Client: My target is a Nudix hydrolase domain-containing protein: MGYIEDMRNLVGNHPLILIGSHAIILNEKNEILLQLRTDFKRWGIIGGALEYNETLENALNREVYEETGLIIKNPELFRTYSGSDFFQIYPNRDQVHGVLVVYICREFHGELVCDQTESKELRFFPLDELPSNLPPVIEKIITDFQQKQGNA

The starting binder is a nanobody, numbered sequentially along its chain: EVQLVESGGGVVQPGRSLRLSCAASGFTISSYAMHWVRQAPGKGLEWIGNIKRNGGTRYNPSLKSLVTISRDDSTNTLYLQMNSLRAEDTAIYYCAREAKIDIFYPEIAYDSWGKGTLVTVSS

The predicted pose of the binder on its target:
């Protein structure tokens, strides 16, 4: 009963503009938390779509908790992303134009929950040892973050 | 703009082989992961396999021994070799370019599709 499902029921495969709230989660060693997606062996950052009546930060907290078990505190807005690089067509023909709002998250507590039944993996990576199988936009987001930190 | 044009389809007898081509324009084919998918009459889309930017390939386990995906960077063309064709391989075959991000659904996303080429396997 979420926004995406409702809209698909109303408009079918017609392109939707969807807003994603996503996190660059860094531990005390300045390593980034990435999630391995099952069927494609691709790493990505944590986050997901904005739903009805959510702030972007509420969506961020919900997605981080659902995907990692972590509870984040004091996220800092980093940057927004949009444009033709964020166009997506899924196998069922659904079309999405994405807008990503990316936060930096350095404060969190809880323990990582690795859901072995879904073949997902969570791992912290040193920023100079990122996996080679990142999607191009995720590579760009991380590169933009490193450049903004002024220690690249 | 980005275009993908499939060709090589047609009517073919069971047990035979067929090679499909996908001509890409508006981008360099080796800069993206590229996929083949198909849709049999009255059925949903079925993923066949992909070729990654580095040339590595992955296949649907049910088709692994029957198909081979390759790429010719000098002609900017993707290929699908299909062997030992069966009646159930009758479908419209599409090539698709992997999207640069796929964060809203759990499945992989594409940002460009061809119009497809029909393969009919019949005696």
């Amino acid at each position: 009963m979420g926004y995406i499902e409702d809209m698909r029921n109303l408009v079918g495969n017609h392109p939707l503009i969807l807003i994603g709230s996503h996190a660059i989660i860094l531990n005390e060693k300045n390593e980034i938390l990435l999630q391995l997606r099952t069927d494609f062996k691709r790493w990505g950052i944590i986050g997901g779509a904005l739903e009805y009546n959510e702030t972007l930060e509420n969506a961020l907290n919900r997605e981080v908790y659902e995907e990692t078990g972590l509870i984040i505190k004091n996220p800092e807005l980093f940057r927004t992303y949009s444009g033709s690089d964020f166009f997506q067509i899924y196998p069922n023909r659904d079309q999405v134009h994405g807008v990503l709002v990316v936060y930096i998250c350095r404060e969190f507590h809880g323990e990582l929950v690795c859901d072995q039944t879904e073949s997902k993996e969570l791992r912290f990576f040193p920023l100079d040892e990122l996996p080679s199988n990142l999607p191009p936009v995720i590579e760009k987001i991380i590169t933009d973050f490193q450049q903004k930190q002024g220690n690249a | 703009e980005v275009q993908l044009v499939e060709s090589g389809g047609g009517v073919v007898q069971p047990g035979r082989s067929l090679r499909l081509s996908c001509a890409a324009s508006g981008f360099t084919i080796s800069s993206y992961a590229m996929h083949w998918v198909r849709q049999a009459p009255g059925k949903g889309l079925e993923w066949i396999g992909n070729i990654k930017r580095n040339g590595g390939t992955r296949y649907n386990p049910s088709l692994k021994s029957l198909v081979t995906i390759s790429r010719d960077d000098s002609t900017n063309t993707l290929y699908l070799q299909m062997n030992s064709l069966r009646a159930e391989d009758t479908a419209i075959y599409y090539c698709a370019r992997e999207a640069k991000i796929d964060i809203f659904y759990p499945e992989i996303a594409y940002d460009s599709w061809g119009k497809g080429t029909l393969v009919t396997v019949s005696s």

How does it sit?

Consultant: Mostly through CDR3. Binder F104 rests among target L18, I19, A49, V96 and L100, while binder Y105 hydrogen-bonds to target R8 and D94. Binder K100 forms a salt bridge with target D85, as binder E98 and D102 do with target R42. All structures and binding effects here are computed, not measured.

Client: What does the first step, Y110→P in CDR3, do?

Consultant: It is predicted to bind far more weakly, with no reliable pose. Binder Y110 makes a backbone hydrogen bond with target I89. Proline lacks an amide hydrogen and restricts the backbone, so it probably disrupts that pairing.

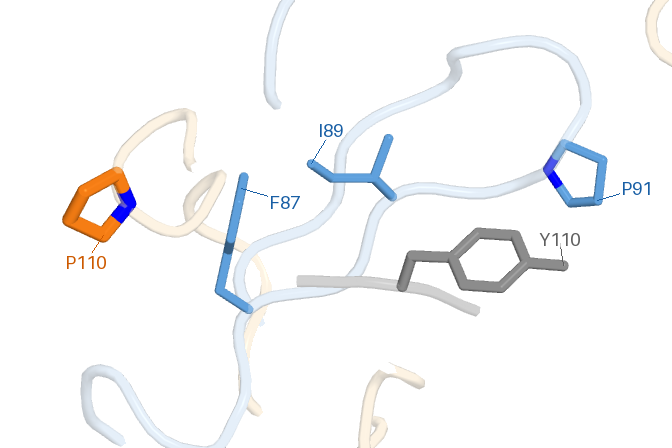
Y110→P laid onto the earlier pose, with the old side chain gray, the new one orange and target F87, I89 and P91 blue. Dashes in these pictures mark polar contacts in a single prediction; a bond that most other predictions lack is treated as absent in the text.

Client: And I101→A, in the same loop?

Consultant: This variant is predicted to bind more tightly and becomes the baseline. Alanine still touches target F86, Q88 and V137, giving up I138. Branched isoleucine may crowd this spot. Elsewhere, binder R58 gains contact with target F40, and binder Y105 leaves target I4.

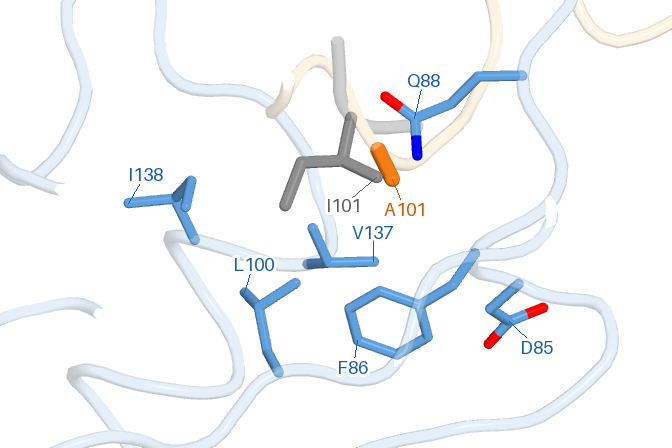
I101→A beside target F86, Q88, V137 and I138.

Client: What about R58→Y in CDR2?

Consultant: Predicted binding is weaker. The arginine lies against target F40 and hydrogen-bonds to the backbone of target D39, whereas tyrosine finds no lasting partner.

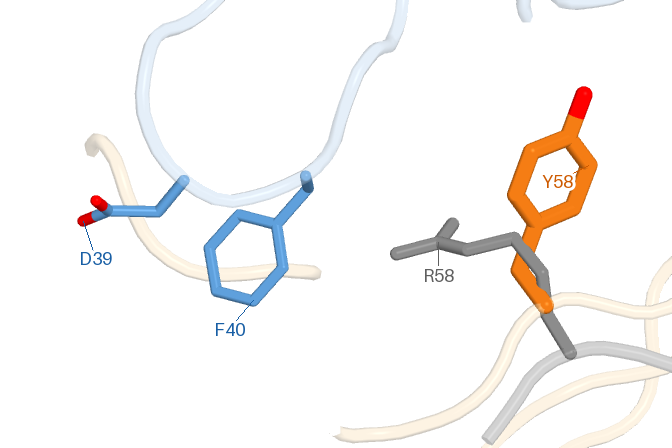
R58→Y near target D39 and F40.

Client: And R58→D?

Consultant: It is predicted to bind about as tightly as the baseline, so R58 stays. Aspartate loses the same contacts, so their loss alone doesn't explain the tyrosine result.

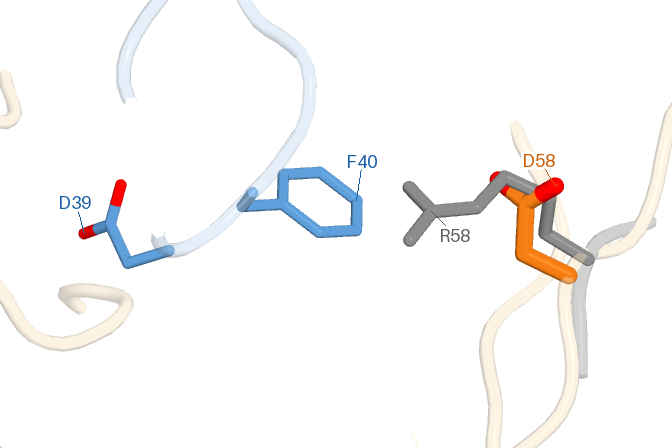
R58→D near target D39 and F40.

Client: Back in CDR3, how does Y110→F fare?

Consultant: It is predicted to bind more weakly. Removing the hydroxyl preserves the backbone bond to target I89, and binder W113 gains contact with target P91, so the contacts leave the drop unexplained.

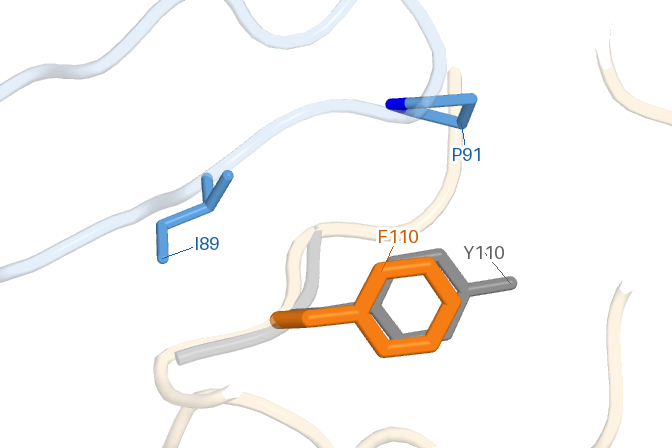
Y110→F beside target I89 and P91.

Client: Next door, D111→W?

Consultant: Much weaker binding is predicted. Binder D111 only grazes target F87 and I89, and with tryptophan the complex has no dependable pose. The large ring may not fit, or the aspartate may help shape the loop.

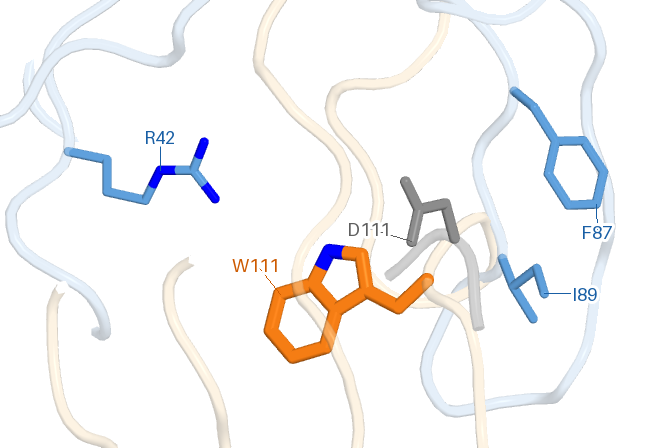
D111→W laid onto the earlier pose, with target R42, F87 and I89.

Client: What happens with P106→D, in the middle of CDR3?

Consultant: Predicted binding hardly moves, and proline stays. A glancing contact with target R37 becomes a salt bridge, but the aspartate also sits near negatively charged target E118. Attraction and repulsion may cancel.

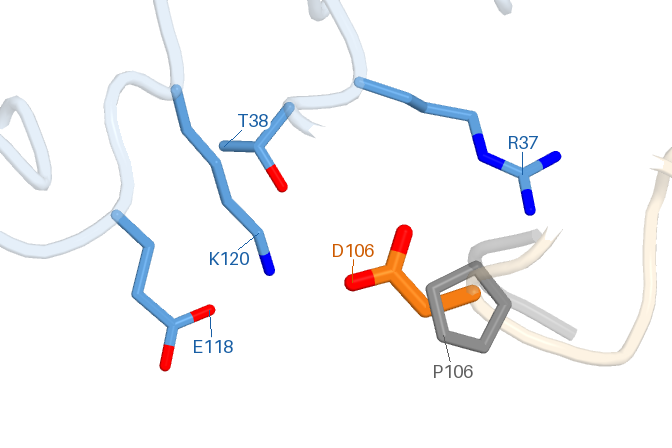
P106→D among target R37, T38, E118 and K120.

Client: And A101→L?

Consultant: That is predicted to bind far more weakly. Alanine fits against target F86, Q88 and V137, while leucine yields no convincing pose. Together with the isoleucine comparison, this suggests there is little room.

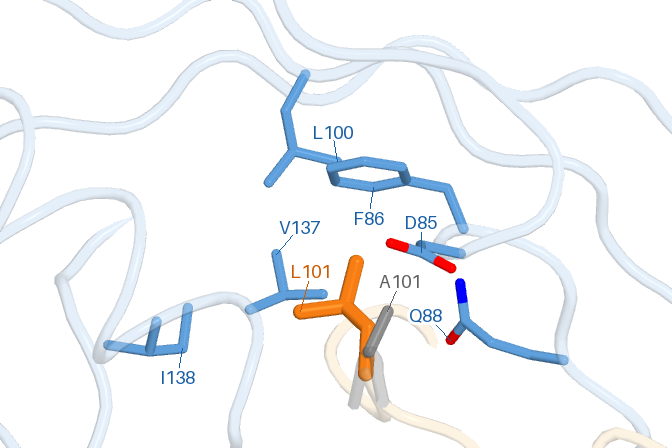
A101→L beside target F86, Q88 and V137.

Client: What about its neighbour, K100→Y?

Consultant: The swap is predicted to weaken binding. Tyrosine keeps the backbone bond to target V137 and adds contact with target F86 and K140, but loses the salt bridge to target D85. Binder A101 also slips off target Q88. The charge pair seems worth more than the added surface.

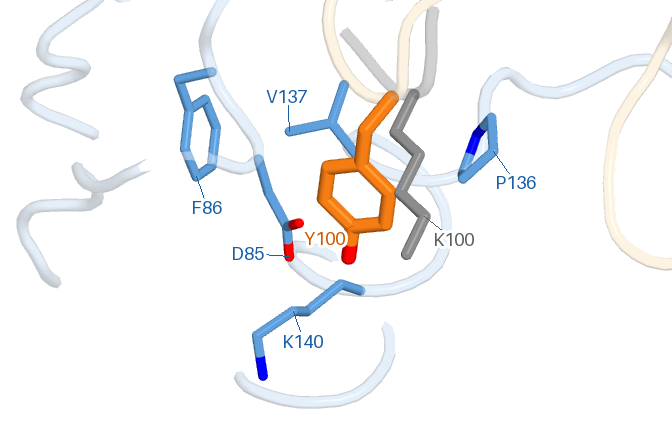
K100→Y with target D85, F86, P136, V137 and K140.

Client: How does A101→M + Y105→F + A109→L turn out?

Consultant: The combination is predicted to bind far more weakly and has no trustworthy pose. Phenylalanine lacks the hydroxyl for bonding to target R8 and D94. Methionine adds bulk by target F86, as leucine does by target Q88 and Y90. Any of these could be responsible.

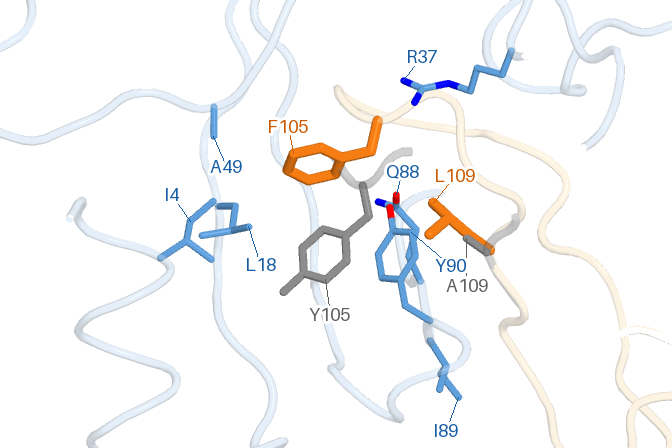
Y105→F + A109→L laid onto the earlier pose, with target I4, L18, Q88 and Y90.

Client: And D102→Q, also in CDR3?

Consultant: It is predicted to bind far more tightly, making it the new baseline. Aspartate's salt bridge with target R42 gives way to glutamine resting against target P135. Binder E98 can also pair with R42, so a second acid may not repay the cost of shedding its water, though the contacts alone don't explain so large a gain.

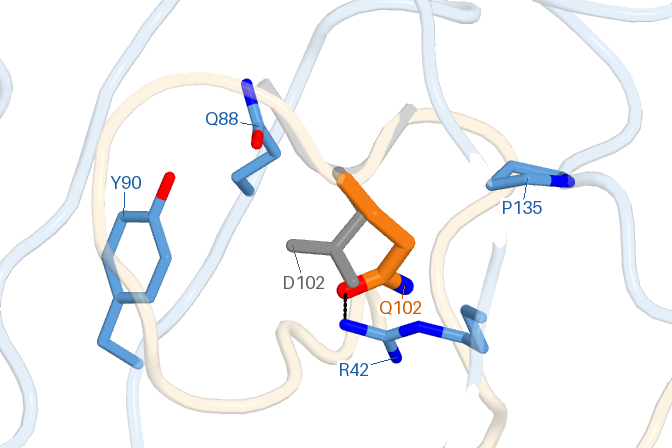
D102→Q with target R42, Q88, Y90 and P135.

Client: What does P106→D do on this baseline?

Consultant: Predicted binding is again about level, so the swap isn't kept. Like proline, aspartate only brushes target R37 and D39, along with T38, and this time forms no salt bridge.

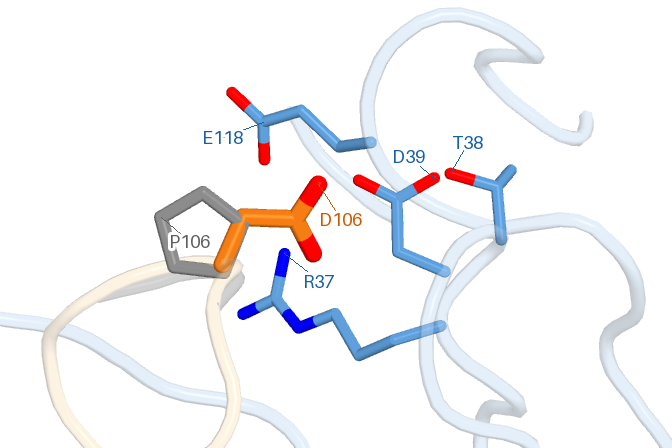
P106→D near target R37, T38, D39 and E118.

Client: What about N50→M + R58→Q + I103→L, spanning CDR2 and CDR3?

Consultant: This design is predicted to bind more tightly, and all three swaps join the baseline. Binder M50 lightly touches target R42, where asparagine had no steady partner, and binder Q58 drops faint contacts with target F40 and K41. Binder L103 keeps its place against target F86 and L100 and its backbone bond to target Q88. It adds a backbone bond to target Y90 as binder Y105 loses one, and binder F104 reaches target G48. The loop may seat better, but no single swap can take the credit.

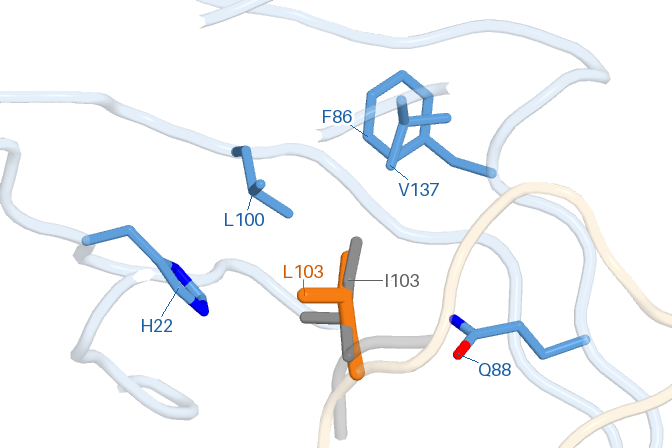
I103→L among target H22, F86, Q88 and L100.

Client: And A109→W in CDR3?

Consultant: Far weaker binding is predicted, without a credible pose. Alanine's methyl lies against target Q88 and Y90, where an indole ring probably has no room.

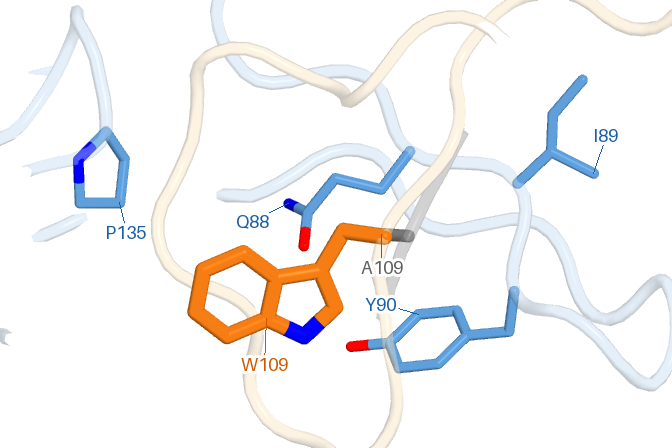
A109→W with target Q88, I89, Y90 and P135.

Client: How does Y110→F fare on the current baseline?

Consultant: It is predicted to bind about equally well, so tyrosine stays. The backbone bond to target I89 persists. The earlier penalty apparently depends on the surrounding sequence.

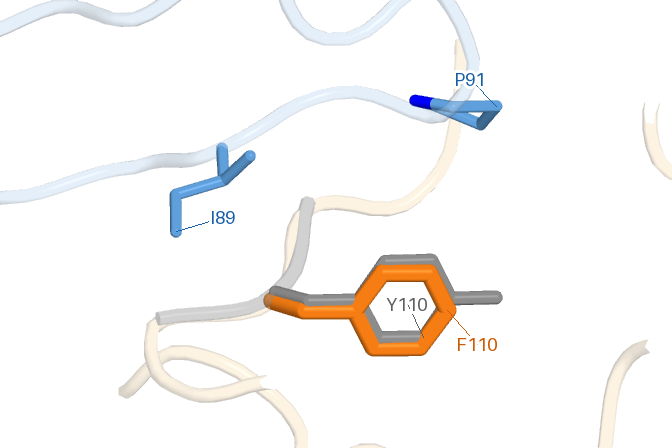
Y110→F next to target I89 and P91.

Client: Which design is best overall?

Consultant: The one carrying N50→M + R58→Q + I101→A + D102→Q + I103→L. It is predicted to bind far more tightly than the start, with a confidently modelled interface: EVQLVESGGGVVQPGRSLRLSCAASGFTISSYAMHWVRQAPGKGLEWIGMIKRNGGTQYNPSLKSLVTISRDDSTNTLYLQMNSLRAEDTAIYYCAREAKAQLFYPEIAYDSWGKGTLVTVSS

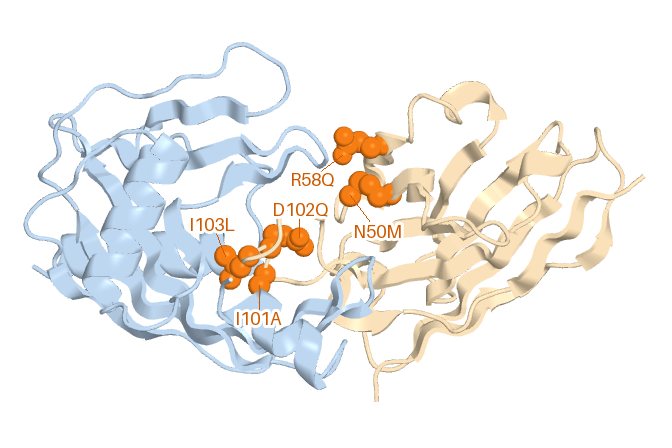
The whole final complex, target pale blue and binder pale orange, with side chains that differ from the start as orange spheres.

Client: So what does this target want from a binder?

Consultant: The predictions favor a closely fitting CDR3, held by backbone bonds from binder 100 to target V137, binder 103 to target Q88 and Y90, and binder 110 to target I89. On the binder, they favor lysine at 100 opposite target D85, small alanines at 101 and 109, and neutral glutamine over aspartate at 102. Hydrophobic binder L103 and F104 cover the target's strands around L100, and binder Y105 offers a hydroxyl to target R8 and D94, though no step isolates these three positions.

In the binder, the predictions argue against bulk at 101, 109 or 111, proline at 110, and tyrosine at 58 or 100. Phenylalanine at 110 and aspartate at 58 or 106 bring no predicted gain.